# Fitting an antibody to a surface of loops, charges and hydrophobic patches

How do you grip a surface where greasy side chains sit among charged ones and exposed backbone? Covering the hydrophobic parts can also bury polar groups, which then need new partners. That is the problem at this mostly loop-built site on a large polyvalent protein associated domain-containing protein from Oscillospiraceae.

The target sequence, possibly a single domain of that protein: MEKAKTYQVEGATLTIPLQYDQKTGKYMEVYPDFLEHPIYTPEGHPIMLTLEDACAFGEERSAGEGLIDCGSCRFYRPFSNTLIGVCGHEKNRKA

The starting antibody Fv: VH: QVKLQQSGAEFVKAGASVKLSCKTSGYRISRSLMHWVKQSPGQGLEWIGEIEGLNLNINYNQKFKGKATLTVDKSSSTAYMHLNSLTSEDSAVYYCTSQVPRNISWGQGTTVTVSS VL: DIELTQSPLSLPVSLGDQASISCTSSQSYVMSDGKTYVHWYLQKPGQSPKLLIYTVSNLGSGVPDRFSGSGSGTDFTLKISRVEAADLGIYFCSQETLHSLTFGGGTKLEIK

The two are predicted to dock like this:
């Protein structure tokens, strides 16, 4: 018996395992390593964790707000109420 | 700070192959765009190709298609360039570069000397 | 594909002079993100190139503000307000597209 949660992210289906964390007493989502094993939308856009390090083409959302991760990048489309989203930069698109 | 450590000098015979390495640190290679560049004596800089660290998408300068093969090993944070069928025209210094947000870092270069 | 032409090929100067180096592309290219990826590098004798300016006008880390970059379309310029001995060497421009990177032929900044 494995608990999991399924998301539809811009046409991609993601099944995210839940694991019981004894330290918190809660079931926690365990996201896969999207850098090691990328998952893409049908249009070829990679799915990324919000807190993943910014890529070579990242750009801050507004001048002076900073760029440290995908979540702070203007090309990132967060998936609501999750820690994942889609990178929309054409240079990162799978051909 | 992003640092690039390239493999040592190569002294090889014409017709042989060589595999050059470029180990990165200070930033995830999966978040970098890696380029390889040739500099012959008395010549400018010639772009060989690029490999994007996440998707492993590769673009080659048409001149180097069939000559150079680019790969990345994510687990060791190392980019590689394989050069085949070497001739004296391949004798040069070869650089790798790493493009990350707001910076482009260059390796120290690897000299390849091809003897007849 | 884009070709970059640098001028002059050699630029003799006295220390303290202003210097201006031109990089002209064979065609205008703006990446899908709206940015022009033209970069400038300095290669000193016996060293690898070092980044000076990225994306037309942004100073690289640790680069003195006597260096500036400007341009648009096909015409790009690197300026040095007061040349110092540490600035001598060969300057390269580059331009990145979605599928390629091109370097200019280089400009040697030298004394006299």
């Amino acid at each position: 018996m494995e608990k999991a949660k399924t998301y539809q992210v811009e046409g991609a289906t993601l099944t995210i395992p839940l694991q019981y964390d004894q330290k918190t007493g809660k079931y926690m989502e365990v996201y896969p390593d999207f850098l090691e094993h990328p998952i893409y939308t049908p249009e070829g856009h990679p799915i990324m964790l919000t807190l993943e390090d910014a890529c070579a083409f990242g750009e801050e959302r507004s001048a002076g707000e900073g760029l440290i991760d995908c979540g702070s990048c203007r090309f990132y489309r967060p998936f609501s109420n999750t820690l994942i989203g889609v990178c929309g930069h054409e240079k990162n698109r799978k051909a | 700070q992003v640092k690039l450590q390239q493999s040592g000098a190569e002294f090889v015979k014409a017709g042989a192959s060589v595999k050059l390495s470029c180990k990165t640190s200070g930033y995830r290679i999966s978040r970098s765009l890696m380029h390889w560049v040739k500099q012959s004596p008395g010549q400018g800089l010639e772009w060989i190709g690029e490999i994007e660290g996440l998707n492993l998408n590769i673009n080659y300068n048409q001149k180097f298609k069939g000559k150079a093969t680019l790969t990345v090993d994510k687990s060791s944070s190392t980019a590689y360039m394989h050069l085949n069928s070497l001739t004296s025209e391949d004798s040069a210094v070869y650089y790798c570069t790493s493009q990350v947000p707001r910076n482009i870092s260059w390796g120290q270069g690897t000299t390849v000397t091809v003897s007849s | 594909d884009i070709e970059l032409t640098q001028s002059p090929l050699s630029l003799p100067v006295s220390l303290g002079d202003q210097a201006s180096i031109s990089c002209t592309s064979s065609q205008s290219y703006v990446m899908s993100d709206g940015k022009t990826y033209v970069h400038w590098y300095l290669q000193k004798p016996g060293q690898s190139p070092k980044l000076l300016i990225y994306t037309v006008s942004n100073l690289g880390s640790g680069v003195p503000d006597r260096f500036s970059g400007s341009g648009s379309g096909t015409d790009f310029t690197l300026k040095i307000s007061r040349v110092e001995a540490a600035d001598l060497g060969i300057y390269f421009c580059s331009q990145e597209t979605l599928h390629s990177l091109t370097f200019g032929g280089g400009t040697k900044l030298e004394i006299k």

Every structure and binding outcome here is a computed prediction, with no affinity measurement behind it. HC and LC mark the antibody's heavy- and light-chain residues, numbered sequentially along each chain, and unprefixed residues belong to the target. Each mutant is built on and compared with the reference, the best design so far.

## The heavy chain at K91 and around L35

What does HC E50D do to a CDR-H2 glutamate that forms a salt bridge with K91? It is predicted to diminish binding sharply. The mutant has no reliable pose to inspect. Aspartate keeps the charge but is one carbon shorter, so reach may be the problem.

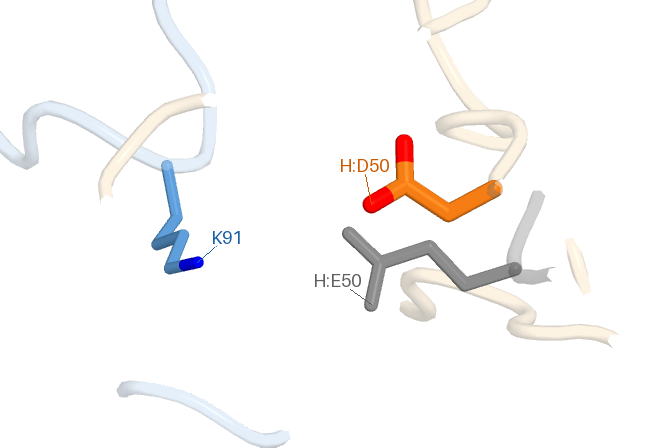
HC E50D near K91, with the old side chain gray, the new one orange and target residues blue. These views use one predicted model apiece and draw its polar contacts as dashes; the text goes by what most predictions agree on, which may be fewer bonds.

In CDR-H1, HC R28 rests against L35, so how does the more hydrophobic HC R28I fare? It ranks far lower, and its placement is uncertain. Isoleucine might seem a natural partner for leucine, but acidic residues lie nearby, and arginine's length and charge may suit that mixed setting.

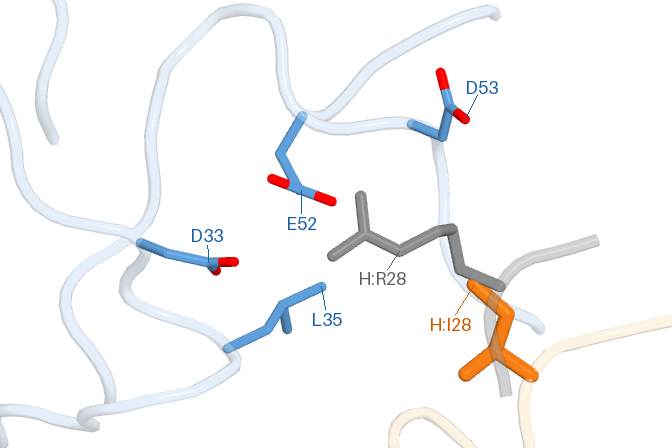
HC R28I with D33, L35, E52 and D53.

HC S30 also touches L35; what happens with HC S30R? The result is a predicted loss. No dependable pose emerges, though a long side chain could plausibly crowd a spot where serine fits.

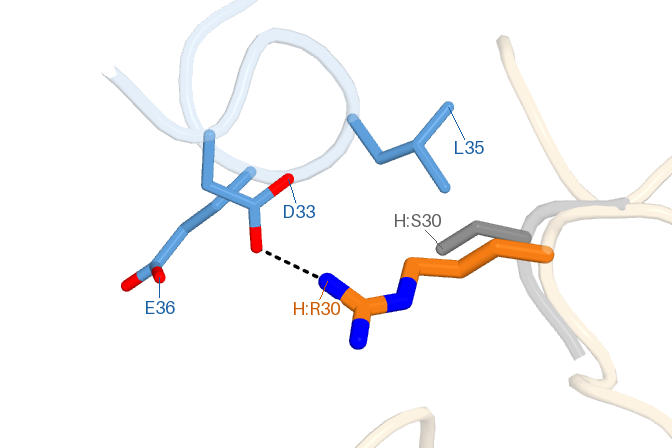
HC S30R with D33, L35 and E36.

What about HC R28V, which offers L35 a compact hydrophobe in place of arginine? The modelled interface deteriorates badly, with no trustworthy pose. Valine, like isoleucine, is short, uncharged and branched near the backbone, and any of these traits could be responsible.

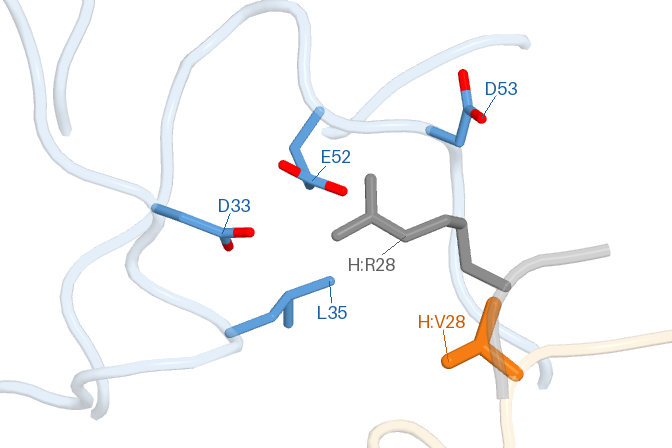
HC R28V with D33, L35, E52 and D53.

HC Y27 hydrogen-bonds to the backbone of A54, so where does HC Y27E leave the design? It ranks far below the reference and cannot be placed with confidence. Glutamate cannot stand in for the tyrosine hydroxyl as a donor, and its charge may be unwelcome near D53.

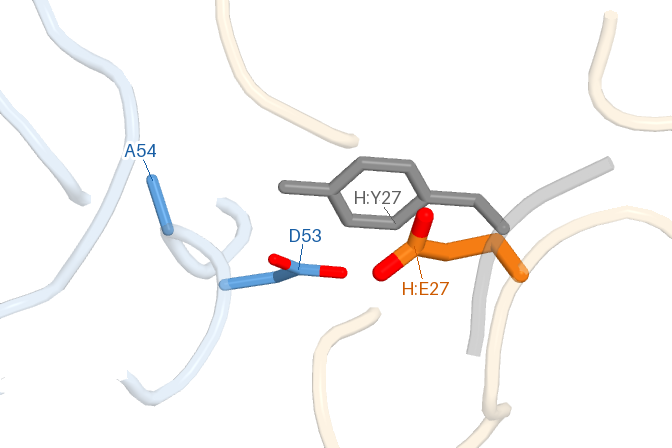
HC Y27E with D53 and A54.

HC R31 lies against L35 and C55 and hydrogen-bonds to the backbone of D53, while its own backbone pairs with that of A56. What does HC R31Y make of this niche? It brings a large predicted loss and leaves the pose unresolved. A rigid, neutral ring may be a poor substitute for a flexible cation here.

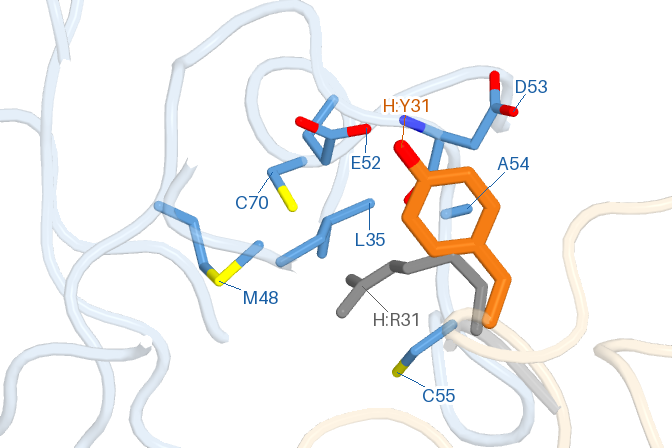
HC R31Y laid onto the earlier design's pose, with L35, M48, E52, D53 and C55.

In CDR-H2, HC L54 nestles against L35, P38 and P46; what is the effect of HC L54A? Predicted binding falls steeply. No convincing pose is available, but a lone methyl group probably leaves much of this hydrophobic patch uncovered.

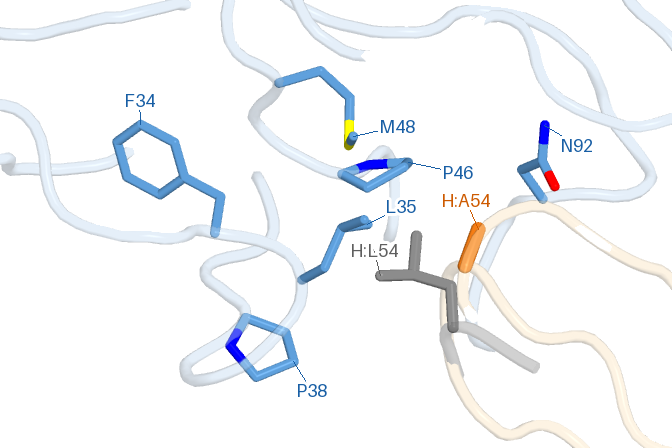
HC L54A with L35, P38, P46 and M48.

## CDR-L1 and the A56–E59 stretch

LC M31, in CDR-L1, has no consistent contact with the target, so what comes of LC M31R? It is predicted to boost binding greatly, and this mutant becomes the reference.

The arginine only grazes E59. Elsewhere, HC Y27 now meets D53, HC E52 meets F57 and HC L54 meets N92, while LC D33 leaves F75 and LC L98 leaves E90. Attraction to E59 may help, but so light a touch does not explain the size of the gain.

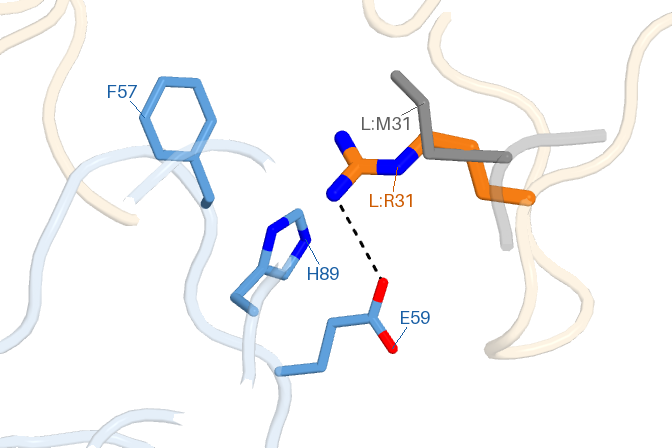
LC M31R with F57, E59 and H89, the old binder laid onto the new pose.

HC S32 just brushes A56; what does the extra methyl of HC S32T do? The ranking is essentially unchanged, and the reference stays. Threonine makes the same faint contact, suggesting that the methyl finds little to grip or disturb.

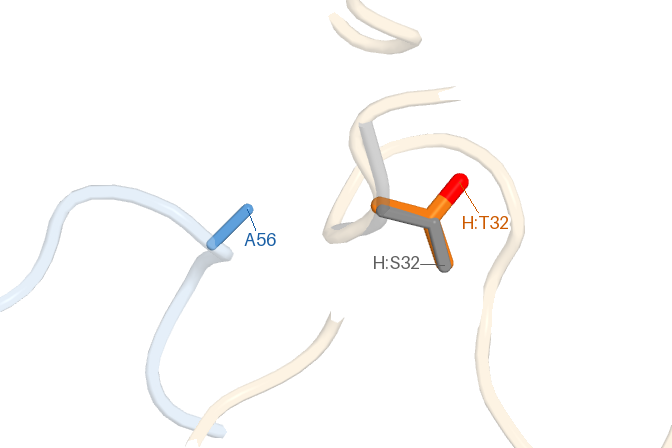
HC S32T beside A56.

## The Y40 and N92 side, and the acidic loop at D53

HC N55, in CDR-H2, lies against Y40 and hydrogen-bonds to it and to the backbone of N92. How does HC N55I compare? It ranks much lower.

The pose shifts, and isoleucine settles against M48 and N92 without those hydrogen bonds. HC Y27 loses D53 and A54, and HC R28 trades a salt bridge with D33 for one with D53. Hydrophobic contact seems a poor replacement for a small amide here.

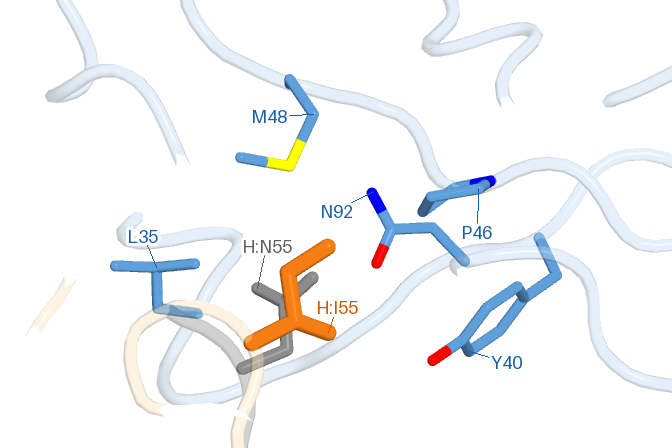
HC N55I with Y40, M48 and N92, the old binder laid onto the new pose.

How does HC R31Y behave now that LC R31 is present and HC R31 packs against D53 as well as L35 and C55? Again the outcome is a predicted loss, though a smaller one.

This time the contacts can be read. Tyrosine keeps the packing and the A56 backbone pairing, and hydrogen-bonds to the target's E52, but the bond to the D53 backbone disappears. HC N55 also lets go of Y40. A neutral ring probably complements this acidic loop less well than arginine does.

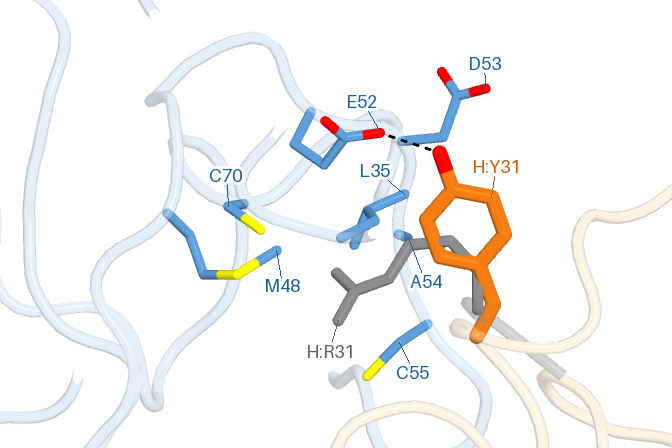
HC R31Y with L35, M48, E52, D53 and C55.

What if HC N55D turns the amide that bonds to Y40 and the N92 backbone into a carboxylate? The modelled interface deteriorates severely, and no pose is credible. Aspartate has nearly the same shape but cannot donate a side-chain hydrogen bond, and its charge may be costly near backbone carbonyls, even with R93 and K94 close by.

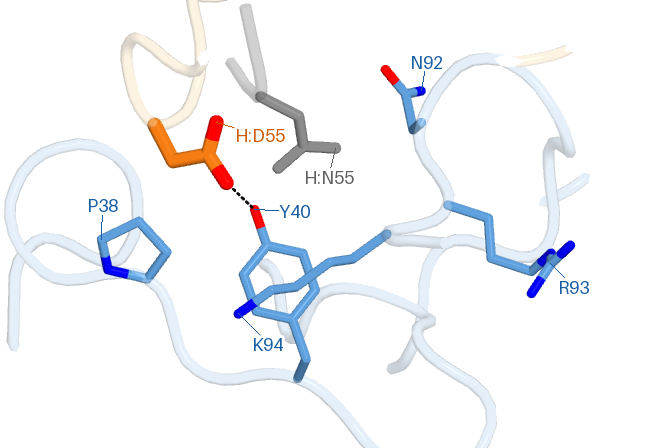
HC N55D with P38, Y40, N92, R93 and K94.

## CDR-L3 at K91

LC L98 touches K91 and hydrogen-bonds to it through its own backbone; what follows when LC L98G removes the side chain? Predicted binding holds about level, and the mutation is not carried forward.

Glycine keeps the backbone bond, which may be this position's main contribution. The packing goes, as does the salt bridge between HC E50 and K91. That cautions against blaming the HC E50D result on a broken salt bridge alone.

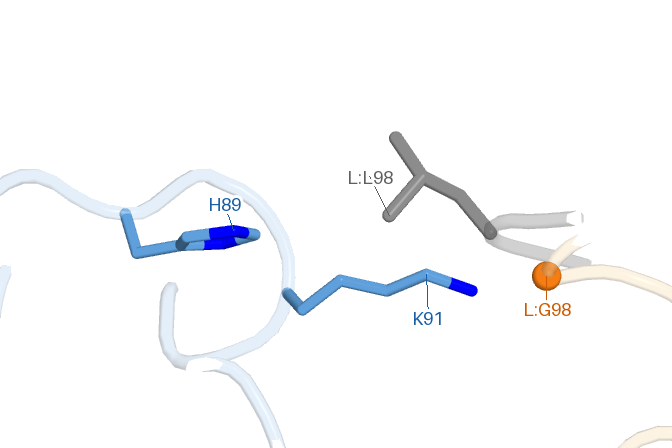
LC L98G with H89 and K91.

## Where CDR-H1 and CDR-H2 meet the target

What does the broad indole of HC R31W do where arginine contacts L35, D53, C55 and A56? It is predicted to diminish binding.

Tryptophan spreads across L35, M48, E52, C55 and N92 and still bonds to the D53 backbone, but the pairing with A56 is gone, and HC N55 loses its bond to Y40. The two aromatic replacements thus give up different hydrogen bonds. Both lack arginine's charge and flexibility, the likelier common cause.

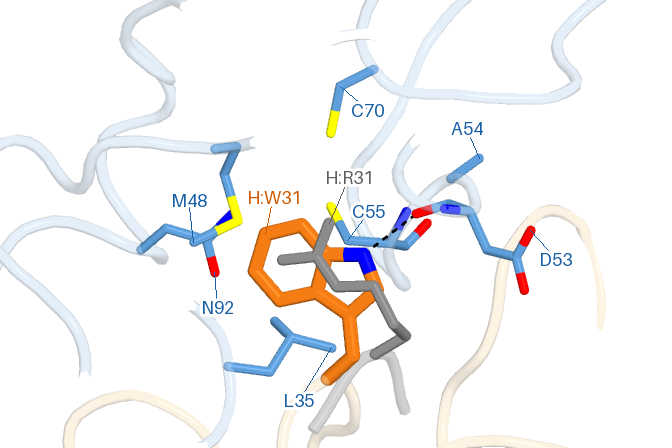
HC R31W with L35, M48, D53, C55 and N92.

HC N55H offers another polar side chain to asparagine's partners, Y40 and the N92 backbone; how does it rank? It falls far below the reference.

Histidine preserves the hydrogen bonds and adds packing against P46 and N92. However, neighboring HC L54 loses those same residues, and HC Y27 loses D53. The larger ring may be displacing the leucine, which suggests that size matters here alongside polarity.

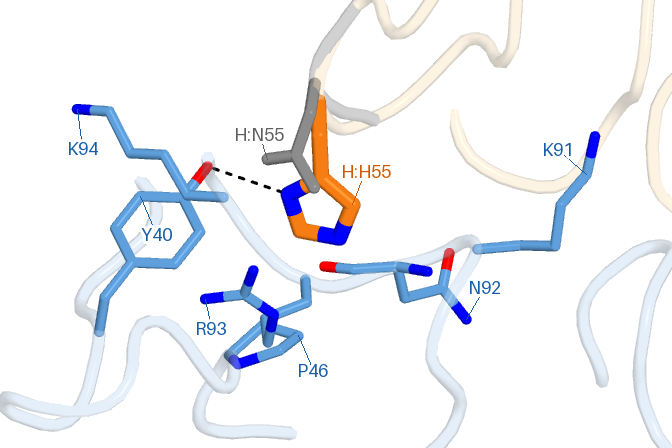
HC N55H with Y40, P46, K91 and N92.

With HC S30 sitting against L35, what does HC S30I bring? The predicted loss is large.

Isoleucine still touches L35, but HC L54 no longer does. Framework residue HC K74 loses its hydrogen bond to the L35 backbone, and HC Y27 comes away from D53. Taken with the arginine mutant, this suggests that bulk here keeps the neighbors from closing in.

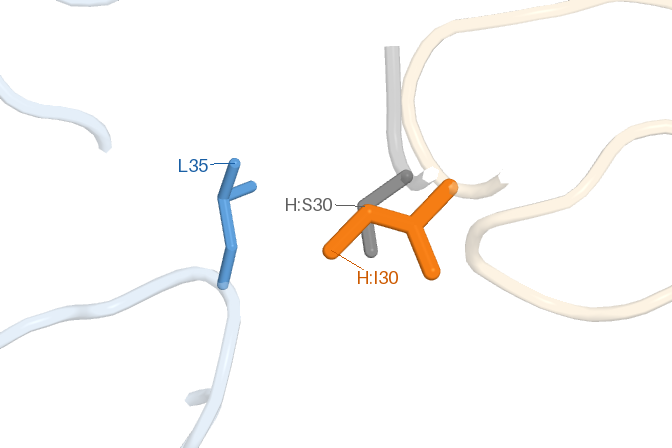
HC S30I beside L35.

HC Y27 now packs against D53 and bonds to the A54 backbone, so how does the larger ring of HC Y27W fit? The mutant ranks lower.

Tryptophan only skims D53 and A54, and the hydrogen bond is lost. HC L54 also trades M48 and N92 for P38. Neither tryptophan nor glutamate supplies a hydroxyl at the end of a ring, which may be what this position needs.

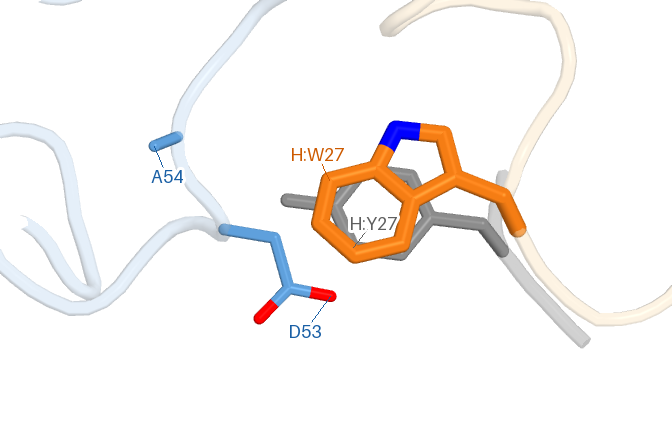
HC Y27W with D53 and A54.

In CDR-H2, HC E52 rests against F57; what happens with the shorter, neutral HC E52N? The modelled interface improves greatly, making this the new reference.

Asparagine leaves F57 and hydrogen-bonds to N92 and the backbone of K91. HC N55 releases Y40 and gains bonds to the K91 and R93 backbones, while HC L54 picks up P38. The likely benefit is that a carboxylate poorly matched to an aromatic ring gives way to an amide with polar partners. Evidently the Y40 contact is dispensable in this arrangement.

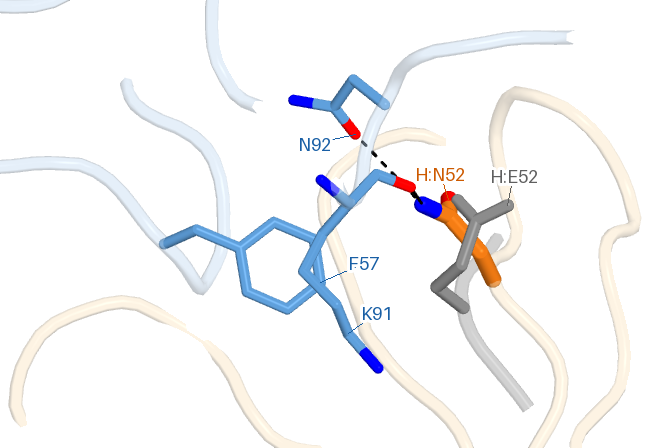
HC E52N with F57, K91 and N92.

## What this target wants

The best design overall carries LC M31R and HC E52N. It ranks far above the start, and its interface is modelled with confidence.

Its sequence: VH: QVKLQQSGAEFVKAGASVKLSCKTSGYRISRSLMHWVKQSPGQGLEWIGEINGLNLNINYNQKFKGKATLTVDKSSSTAYMHLNSLTSEDSAVYYCTSQVPRNISWGQGTTVTVSS VL: DIELTQSPLSLPVSLGDQASISCTSSQSYVRSDGKTYVHWYLQKPGQSPKLLIYTVSNLGSGVPDRFSGSGSGTDFTLKISRVEAADLGIYFCSQETLHSLTFGGGTKLEIK

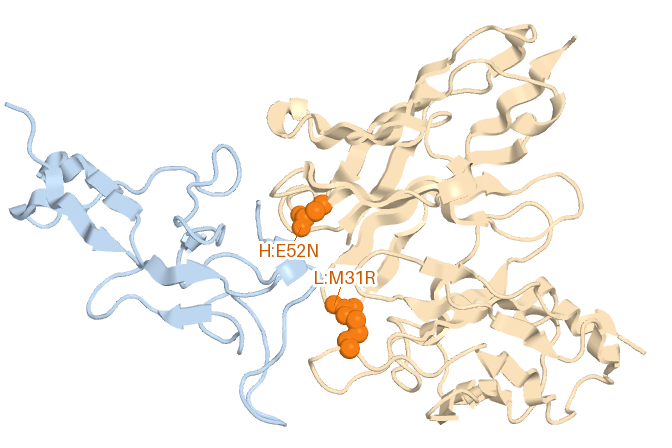
The whole final complex, with the target pale blue, the binder pale orange and the side chains that differ from the start as orange spheres.

The predictions favor an interface led by the heavy chain. Along K91–R93, they prefer small, neutral amides at HC 52 and HC 55 that can hydrogen-bond to exposed backbone. Beside them, HC 54 wants a leucine-sized hydrophobe to cover L35, P38, P46 and M48, and HC 50 does better with glutamate than aspartate opposite K91.

In CDR-H1, the favored residues are tyrosine at HC 27 for the A54 backbone, a small serine at HC 30 against L35, and arginines at HC 28 and HC 31, facing D33 and the acidic loop around D53. Arginine is also preferred at LC 31 near E59, for less clear reasons. HC 32 tolerates threonine, and LC 98 can do without its side chain.

The predictions argue against short hydrophobes at HC 28, bulk at HC 30, aromatic rings at HC 31, trimming HC 54, and replacing HC Y27 with an acid or a larger ring. At HC 55, they disfavor hydrophobic, acidic and bulkier substitutes alike. Throughout, they tend to reward side chains that suit their polar surroundings and leave room for their neighbors.